Changing a nanobody against a bacterial DUF2442 domain-containing protein

The surface that the binder covered on this bacterial DUF2442 domain-containing protein consisted mostly of beta strands, where hydrophobic side chains lay among lysines and acidic residues.

Target sequence: MNPRVQKVKPLDNFKLLVVFENGEERIFDVAPYLDKGVFTELRALNVFNSAHVAGGTVQWGNEADLCPDTLFEDSVPYKKQTI

Starting nanobody (VHH): QVQLQESGGGLVMTGGSLRLSCAVSGRTLSIDIMAWFRQAPGKEREFVSGMNFRYDITYSADSVKDRFTISRDKTKNTVYLQMNSLKPEDTAVYYCAAGDDDVSLFDWPNIDFDYWGQGTQVTVSS

Here is the predicted structure of the unmutated complex.
Amino acid sequence: MNPRVQKVKPLDNFKLLVVFENGEERIFDVAPYLDKGVFTELRALNVFNSAHVAGGTVQWGNEADLCPDTLFEDSVPYKKQTI
Amino acid sequence: QVQLQESGGGLVMTGGSLRLSCAVSGRTLSIDIMAWFRQAPGKEREFVSGMNFRYDITYSADSVKDRFTISRDKTKNTVYLQMNSLKPEDTAVYYCAAGDDDVSLFDWPNIDFDYWGQGTQVTVSS
């Protein structure tokens, strides 16, 4: 089972920094969703910047949310490879 | 060692624009993240805008988010700060900072950057 969202921070250019319950930090690109249904409202930065954790996923102030599996599976790891 | 050199500061009228540059010299392979800070007289240094090069992420403080844009020249490890719609409260010395990406991106103002420039003065007159 994919981990649930623990923390989220909206970044510039419609990206999210997401911390999952397993400790992974991942970057999710919202831009591909901005022409789809309720997500079109996220083009307004005040709405996009309202991103917060709800129900183990990310929700915005307009009540749009993402599937937690989509958030995990379609994000890229933000990882430091210490050598 | 790494050296940071800011440029592009100066005097500008309210509503005007400036573009700051920060050039990195030395061991550029260790630099993954750069940021702009500013300090007005008698105030604490504050975060303005930052960029993580590895993941192509930017983040800007709320006070400047719709007016300032950070960008970079990938061939030169140089970042720019495009400052539009300038206000007198933007008057400050602007500092460039740089480091590697072994840091959390949740709290940009508190990232402990390894290298700092000497600053460039921006003065916005009414």

Numbering ran sequentially along each chain, without an antibody scheme. The target's L11, L17, V19, I27 and Y78 offered nonpolar surface, while its K7, K9, D12, K15 and E25 supplied charge. All structures and outcomes here were computed, and none was checked by experiment. Each trial changed the reference, the best design up to that point, and was compared with it. The first reference was the starting nanobody, which could not be placed reliably on the target.

1. The changes I57V and T58S in CDR2, with F106Y in CDR3, greatly improved predicted binding. The binder now had a defined position, with V57 against target L11 and I27, and S58 hydrogen-bonded to target D12 through both backbone and side chain. Its Y106 lay across target K7, V8, K9, L17 and V19, with a backbone hydrogen bond to K9. No single change could be credited, and all three entered the reference.

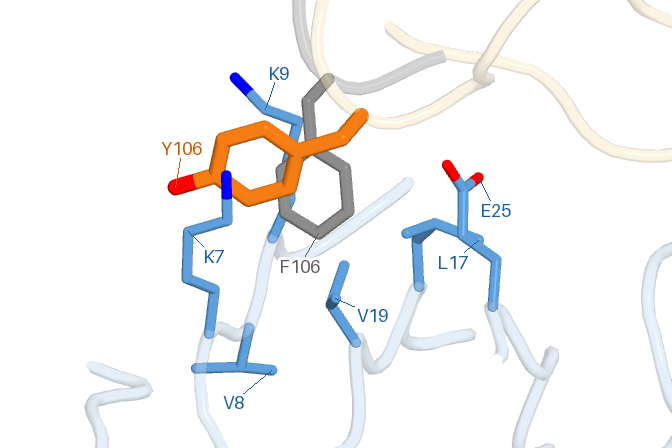
F106Y is shown with the old side chain gray, the new one orange, and target K7, V8, K9, L17, V19 and E25 blue. In every panel, a dashed line is a polar contact in that particular model; some don't hold up in repeat predictions, and the text doesn't count them.

2. With Y59D, S104Y and W108L, predicted affinity was far lower, and no reliable complex emerged. In the reference, binder Y59 rested on target K9 and L11, which W108 grazed, and binder S104 hydrogen-bonded to target E25. Lost aromatic surface or crowding at the serine's position could have been responsible.

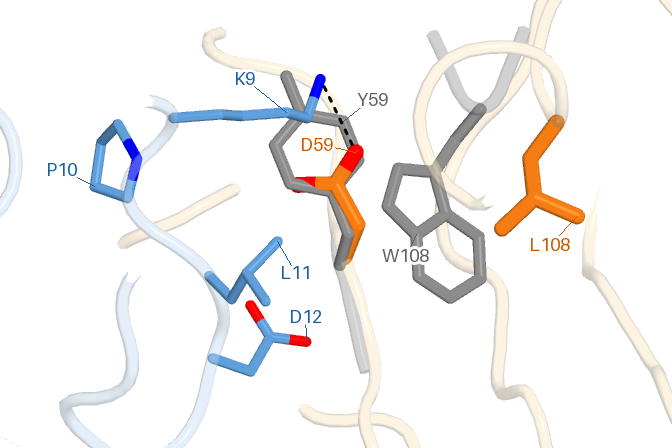
Y59D and W108L are shown beside target K9, P10, L11 and D12.

3. The calculation disfavored V103I with Y106F. Binder I103 kept the backbone hydrogen bond to target Y78, and F106 covered the same residues as the tyrosine. However, backbone bonds from binder 106 to target K9 and from binder L105 to target E25 disappeared, suggesting a less well seated CDR3.

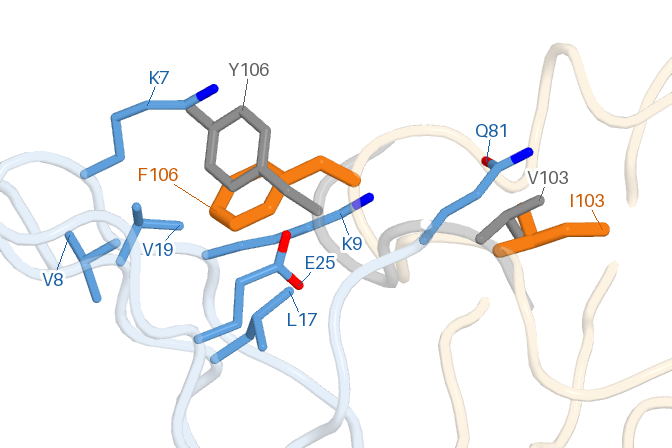
Y106F and V103I appear with target K7, V8, K9, L17, V19, E25 and Q81.

4. Y55W and V57Q sharply reduced predicted binding and left the binder's placement uncertain. Its Y55 had lain against target I27 and Y78 and hydrogen-bonded to the K79 backbone. Tryptophan may have been too bulky there, or glutamine too polar for the valine's place on target L11 and I27.

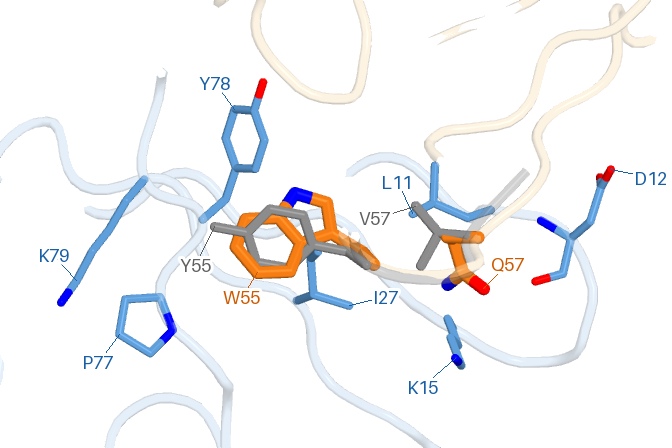
Y55W and V57Q are laid onto the earlier pose near target L11, I27, Y78 and K79.

5. Y59R alone was strongly disfavored by the calculation, which found no dependable pose. The tyrosine ring had covered target K9 and L11. Arginine probably replaced that flat surface poorly while bringing positive charge close to a lysine.

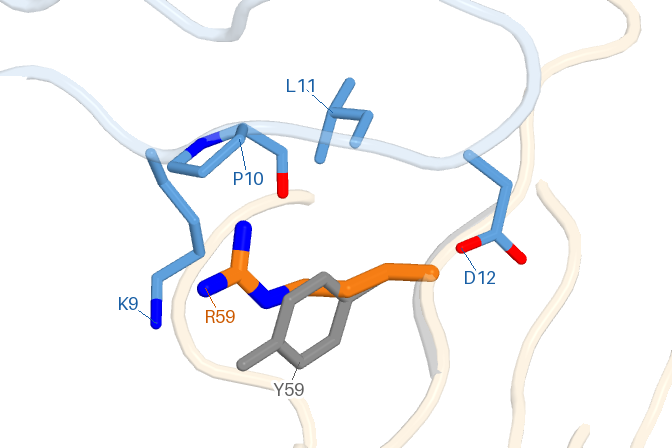
Y59R is overlaid on the earlier pose beside target K9, P10, L11 and D12.

6. S58N gave far lower predicted affinity, with no convincing placement. Serine had fitted closely against target D12, their backbones hydrogen-bonded. Asparagine can also donate hydrogen bonds, so its greater size or different geometry was the likelier problem.

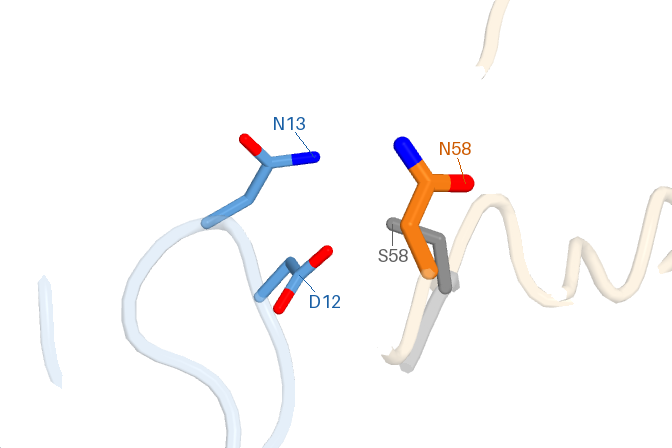
S58N is shown next to target D12 and N13.

7. N52E, in CDR2, improved predicted binding and was carried forward. Asparagine had only brushed target Y78, whereas the longer glutamate lay against it. Elsewhere, binder K65 gained a salt bridge to target D12, binder W108 settled on target L11, and binder Y55 bonded to the target's P77 backbone. These gains apparently outweighed the loss of contacts from binder R54 and D101 to target K79 and Y78, respectively.

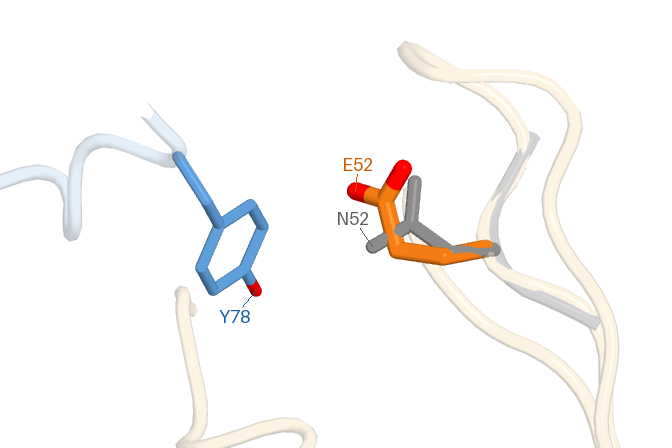
N52E is shown beside target Y78.

8. D32A in CDR1 and Y55H in CDR2 gave higher predicted affinity, and both joined the reference. Binder position 32 had no stable target contact before or after. Histidine kept the tyrosine's packing against target I27 and Y78 and its bond to the P77 backbone, but no longer reached V76. The contacts did not explain the gain.

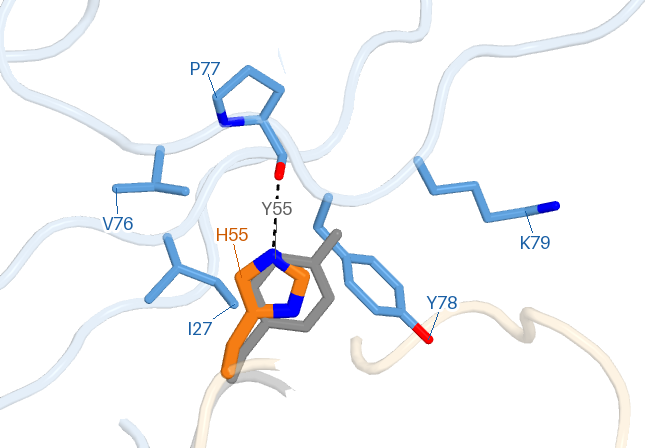
Y55H appears among target I27, V76, P77, Y78 and K79.

9. Predicted binding fell steeply with S58Y, V103M and L105V, and the complex became uncertain. Binder L105 had touched target L17 and Y78, while binder V103 bonded to Y78 through its backbone. A shorter side chain at 105 may have missed that patch, and a large ring at 58 probably fitted poorly where even asparagine had been disfavored.

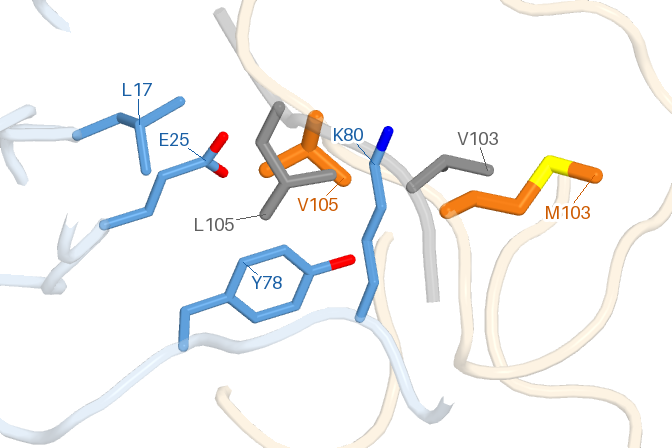
L105V and V103M are shown with target L17, E25, Y78 and K80.

10. The CDR3 changes G99L and D102I were heavily disfavored by the calculation. Binder I102 packed against target Y78 and K79, which aspartate had only skimmed, and position 99 still had no lasting contact. However, binder L105 lost target L17 and E25, and binder W108 lost target L11. The new packing seemed to come at the expense of the rest of the loop.

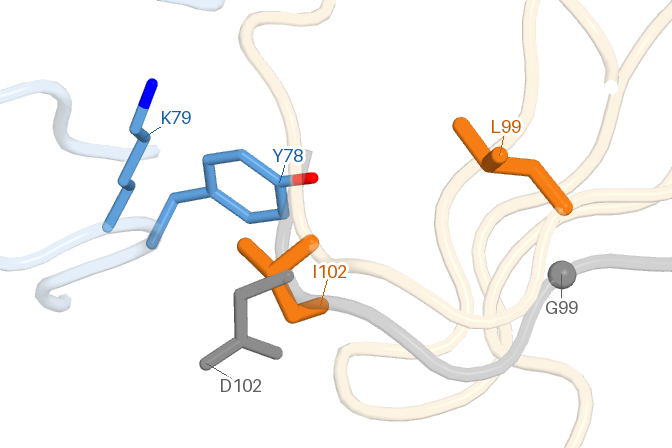
D102I and G99L are shown with target Y78 and K79.

11. Combining D102I, P109D and N110S made predicted affinity much lower. Binder I102 met target Y78, while positions 109 and 110 remained without steady contacts. The binder's framework residues S60 and K65 lost their hydrogen bonds and salt bridge to target D12, and new bonds to target K9 and P10 apparently did not compensate.

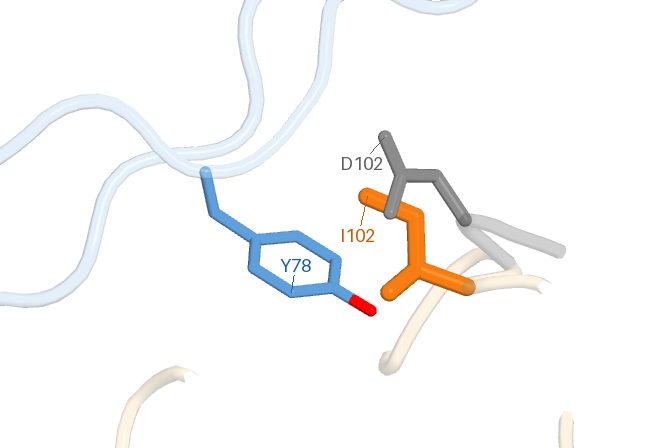
D102I is drawn beside target Y78.

12. D102I and N110S, with P109 retained, reduced predicted binding. Binder I102 only grazed target Y78, K79 and K80, and S110 made no steady contact, so the contacts offered no clear cause. The milder loss than in trial 11 hinted that the proline helped to shape CDR3.

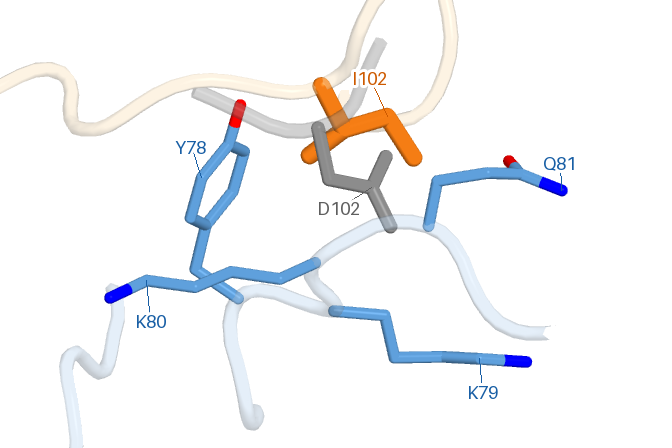
D102I appears with target Y78, K79, K80 and Q81.

13. The calculation strongly disfavored V57R, S58F and L105G and could not settle on a pose. These changes put a charge against target L11 and I27, removed the hydroxyl bonded to target D12, and deleted the side chain that met target L17 and Y78. Any of them might have sufficed.

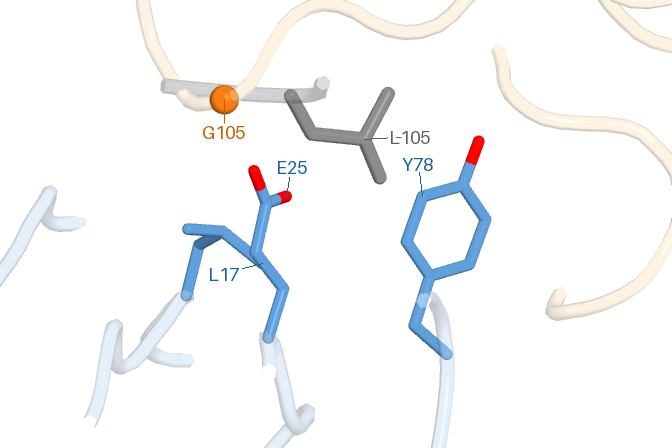
L105G is laid onto the earlier pose near target L17, E25 and Y78.

14. After D56K, S104Q and Y106D, predicted affinity was far lower and no trustworthy placement remained. Binder D56 had scarcely met target K15, but S104 had bonded to target E25 and Y106 had spanned target K7, V8, K9 and L17. Exchanging that broad ring for a small carboxylate was a plausible cause, though it was not isolated.

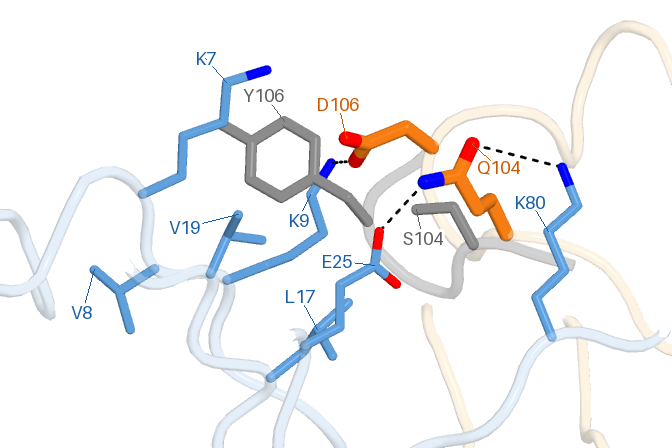
Y106D and S104Q appear with target K7, V8, K9, L17, V19, E25 and K80.

15. Y106F by itself greatly reduced predicted binding. Phenylalanine kept the packing against target K7, V8, K9 and L17 and even added V18 and V19, so the contacts did not account for the loss. Because only a hydroxyl was removed, that group appeared to matter, perhaps by suiting the polar edge of this patch.

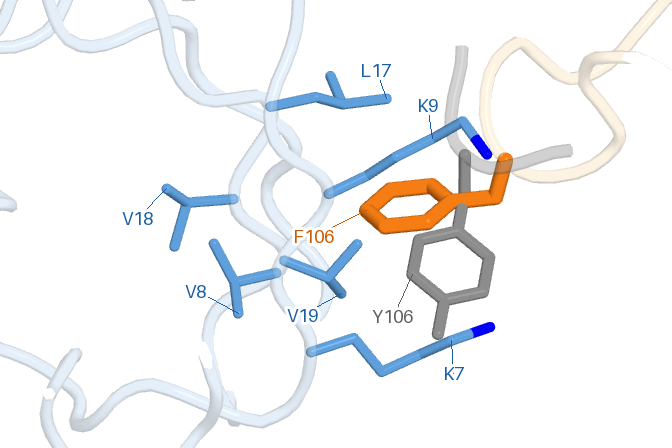
Y106F is shown against target K7, V8, K9, L17, V18 and V19.

16. P109D with N110S lowered predicted affinity. Neither position held a steady target contact before or after. Binder L105 and Y106 gained contacts, but target D12 lost its packing with binder S58 and its bonds to the backbones of binder Y59 and S60. As in trial 11, changes in CDR3 seemed to loosen the hold on D12 indirectly.

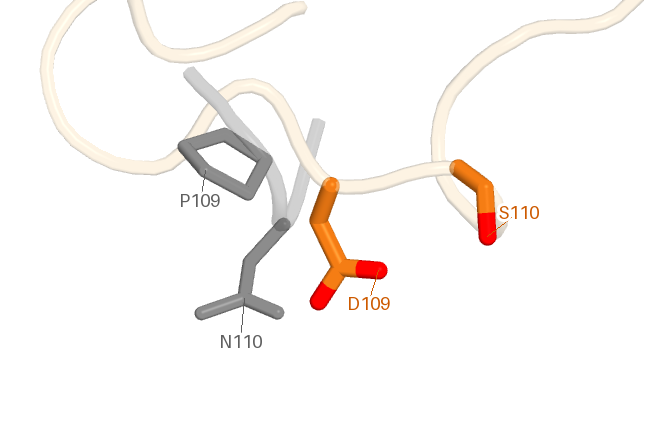
P109D and N110S are shown with the old binder laid onto the new pose and no target residue close enough to draw.

17. Restoring two starting residues through H55Y and Y106F was strongly disfavored by the calculation. Binder Y55 kept the histidine's contacts and added packing against target P77, while F106 again reached target V18 and V19. Binder W108 traded its packing on target L11 for a backbone bond to target K9, and binder L105 lost its bond to target E25. Given trial 15, Y106F alone could have explained the result.

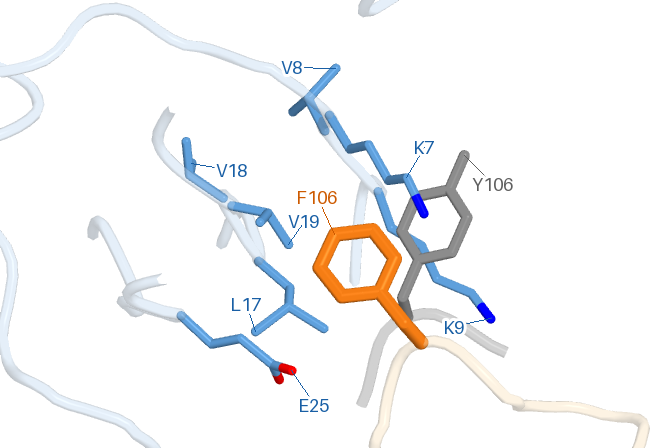
Y106F is drawn with target K7, V8, K9, L17, V18, V19 and E25.

18. Predicted binding was much reduced by W108N, which left the binder without a reliable position. Tryptophan had rested on target L11, a nonpolar contact for which a small amide is poorly suited. The large ring may also have supported the shape of CDR3.

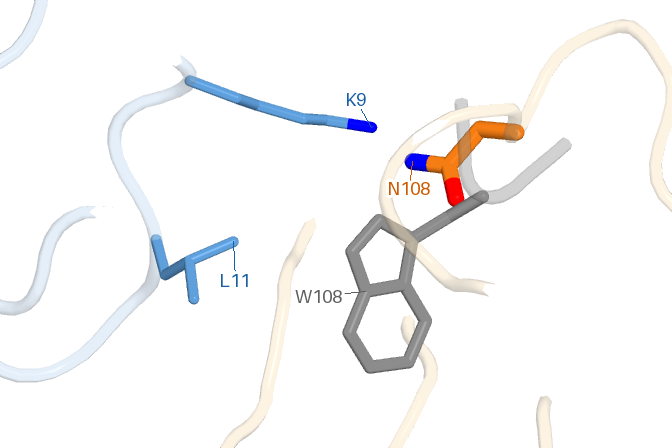
W108N is shown near target K9 and L11.

19. D56E, S58H and Y59I together gave far lower predicted affinity. Binder H58 kept the backbone pairing with target D12 but lacked the serine's side-chain bond. Binder I59 held only target L11, giving up K9 and D12, and E56 lost a faint contact with target K15. The binder's K65 salt bridge and W108 packing also vanished, and new CDR3 backbone bonds apparently could not make up the difference.

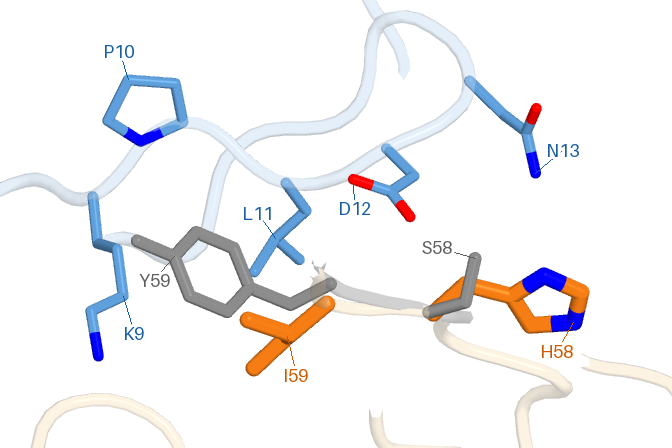
S58H and Y59I appear with target K9, P10, L11, D12 and N13.

The best design was the reference from trial 8, carrying D32A, N52E, Y55H, I57V, T58S and F106Y. Its predicted binding was greatly improved over the start, although the modelled interface was only moderately confident.

Final sequence: QVQLQESGGGLVMTGGSLRLSCAVSGRTLSIAIMAWFRQAPGKEREFVSGMEFRHDVSYSADSVKDRFTISRDKTKNTVYLQMNSLKPEDTAVYYCAAGDDDVSLYDWPNIDFDYWGQGTQVTVSS

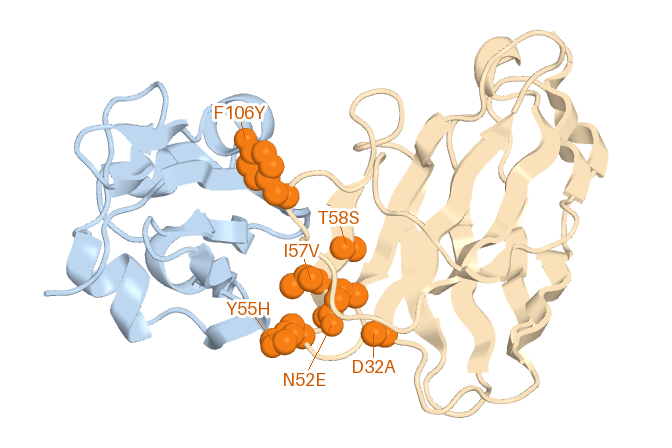
The whole final complex is shown with the target pale blue, the binder pale orange, and side chains that differ from the start as orange spheres.

The predictions favored a binder that covered the target's nonpolar strand surface with CDR2 and CDR3 while hydrogen-bonding to its acidic residues. Single changes gave the clearest preferences: tyrosine at binder 106 over target K7 to K9 and L17, tyrosine at 59 and tryptophan at 108 on target L11, a small serine at 58 against target D12, and glutamate at 52 beside target Y78. Support was less direct for hydrophobic V57 and L105, for H55 on target I27 and Y78, and for the binder's polar links, from S104 to target E25, from the V103 backbone to target Y78, and from S60 and K65 to target D12.

The predictions disfavored larger residues at binder 58, charge at 59, loss of the hydroxyl at 106 and smaller side chains at 108. They also went against every combination containing a polar residue at 57, a shortened 105, D102I or P109D. Extra contacts elsewhere were not favored when they came with a weaker hold on target D12, E25 or L11.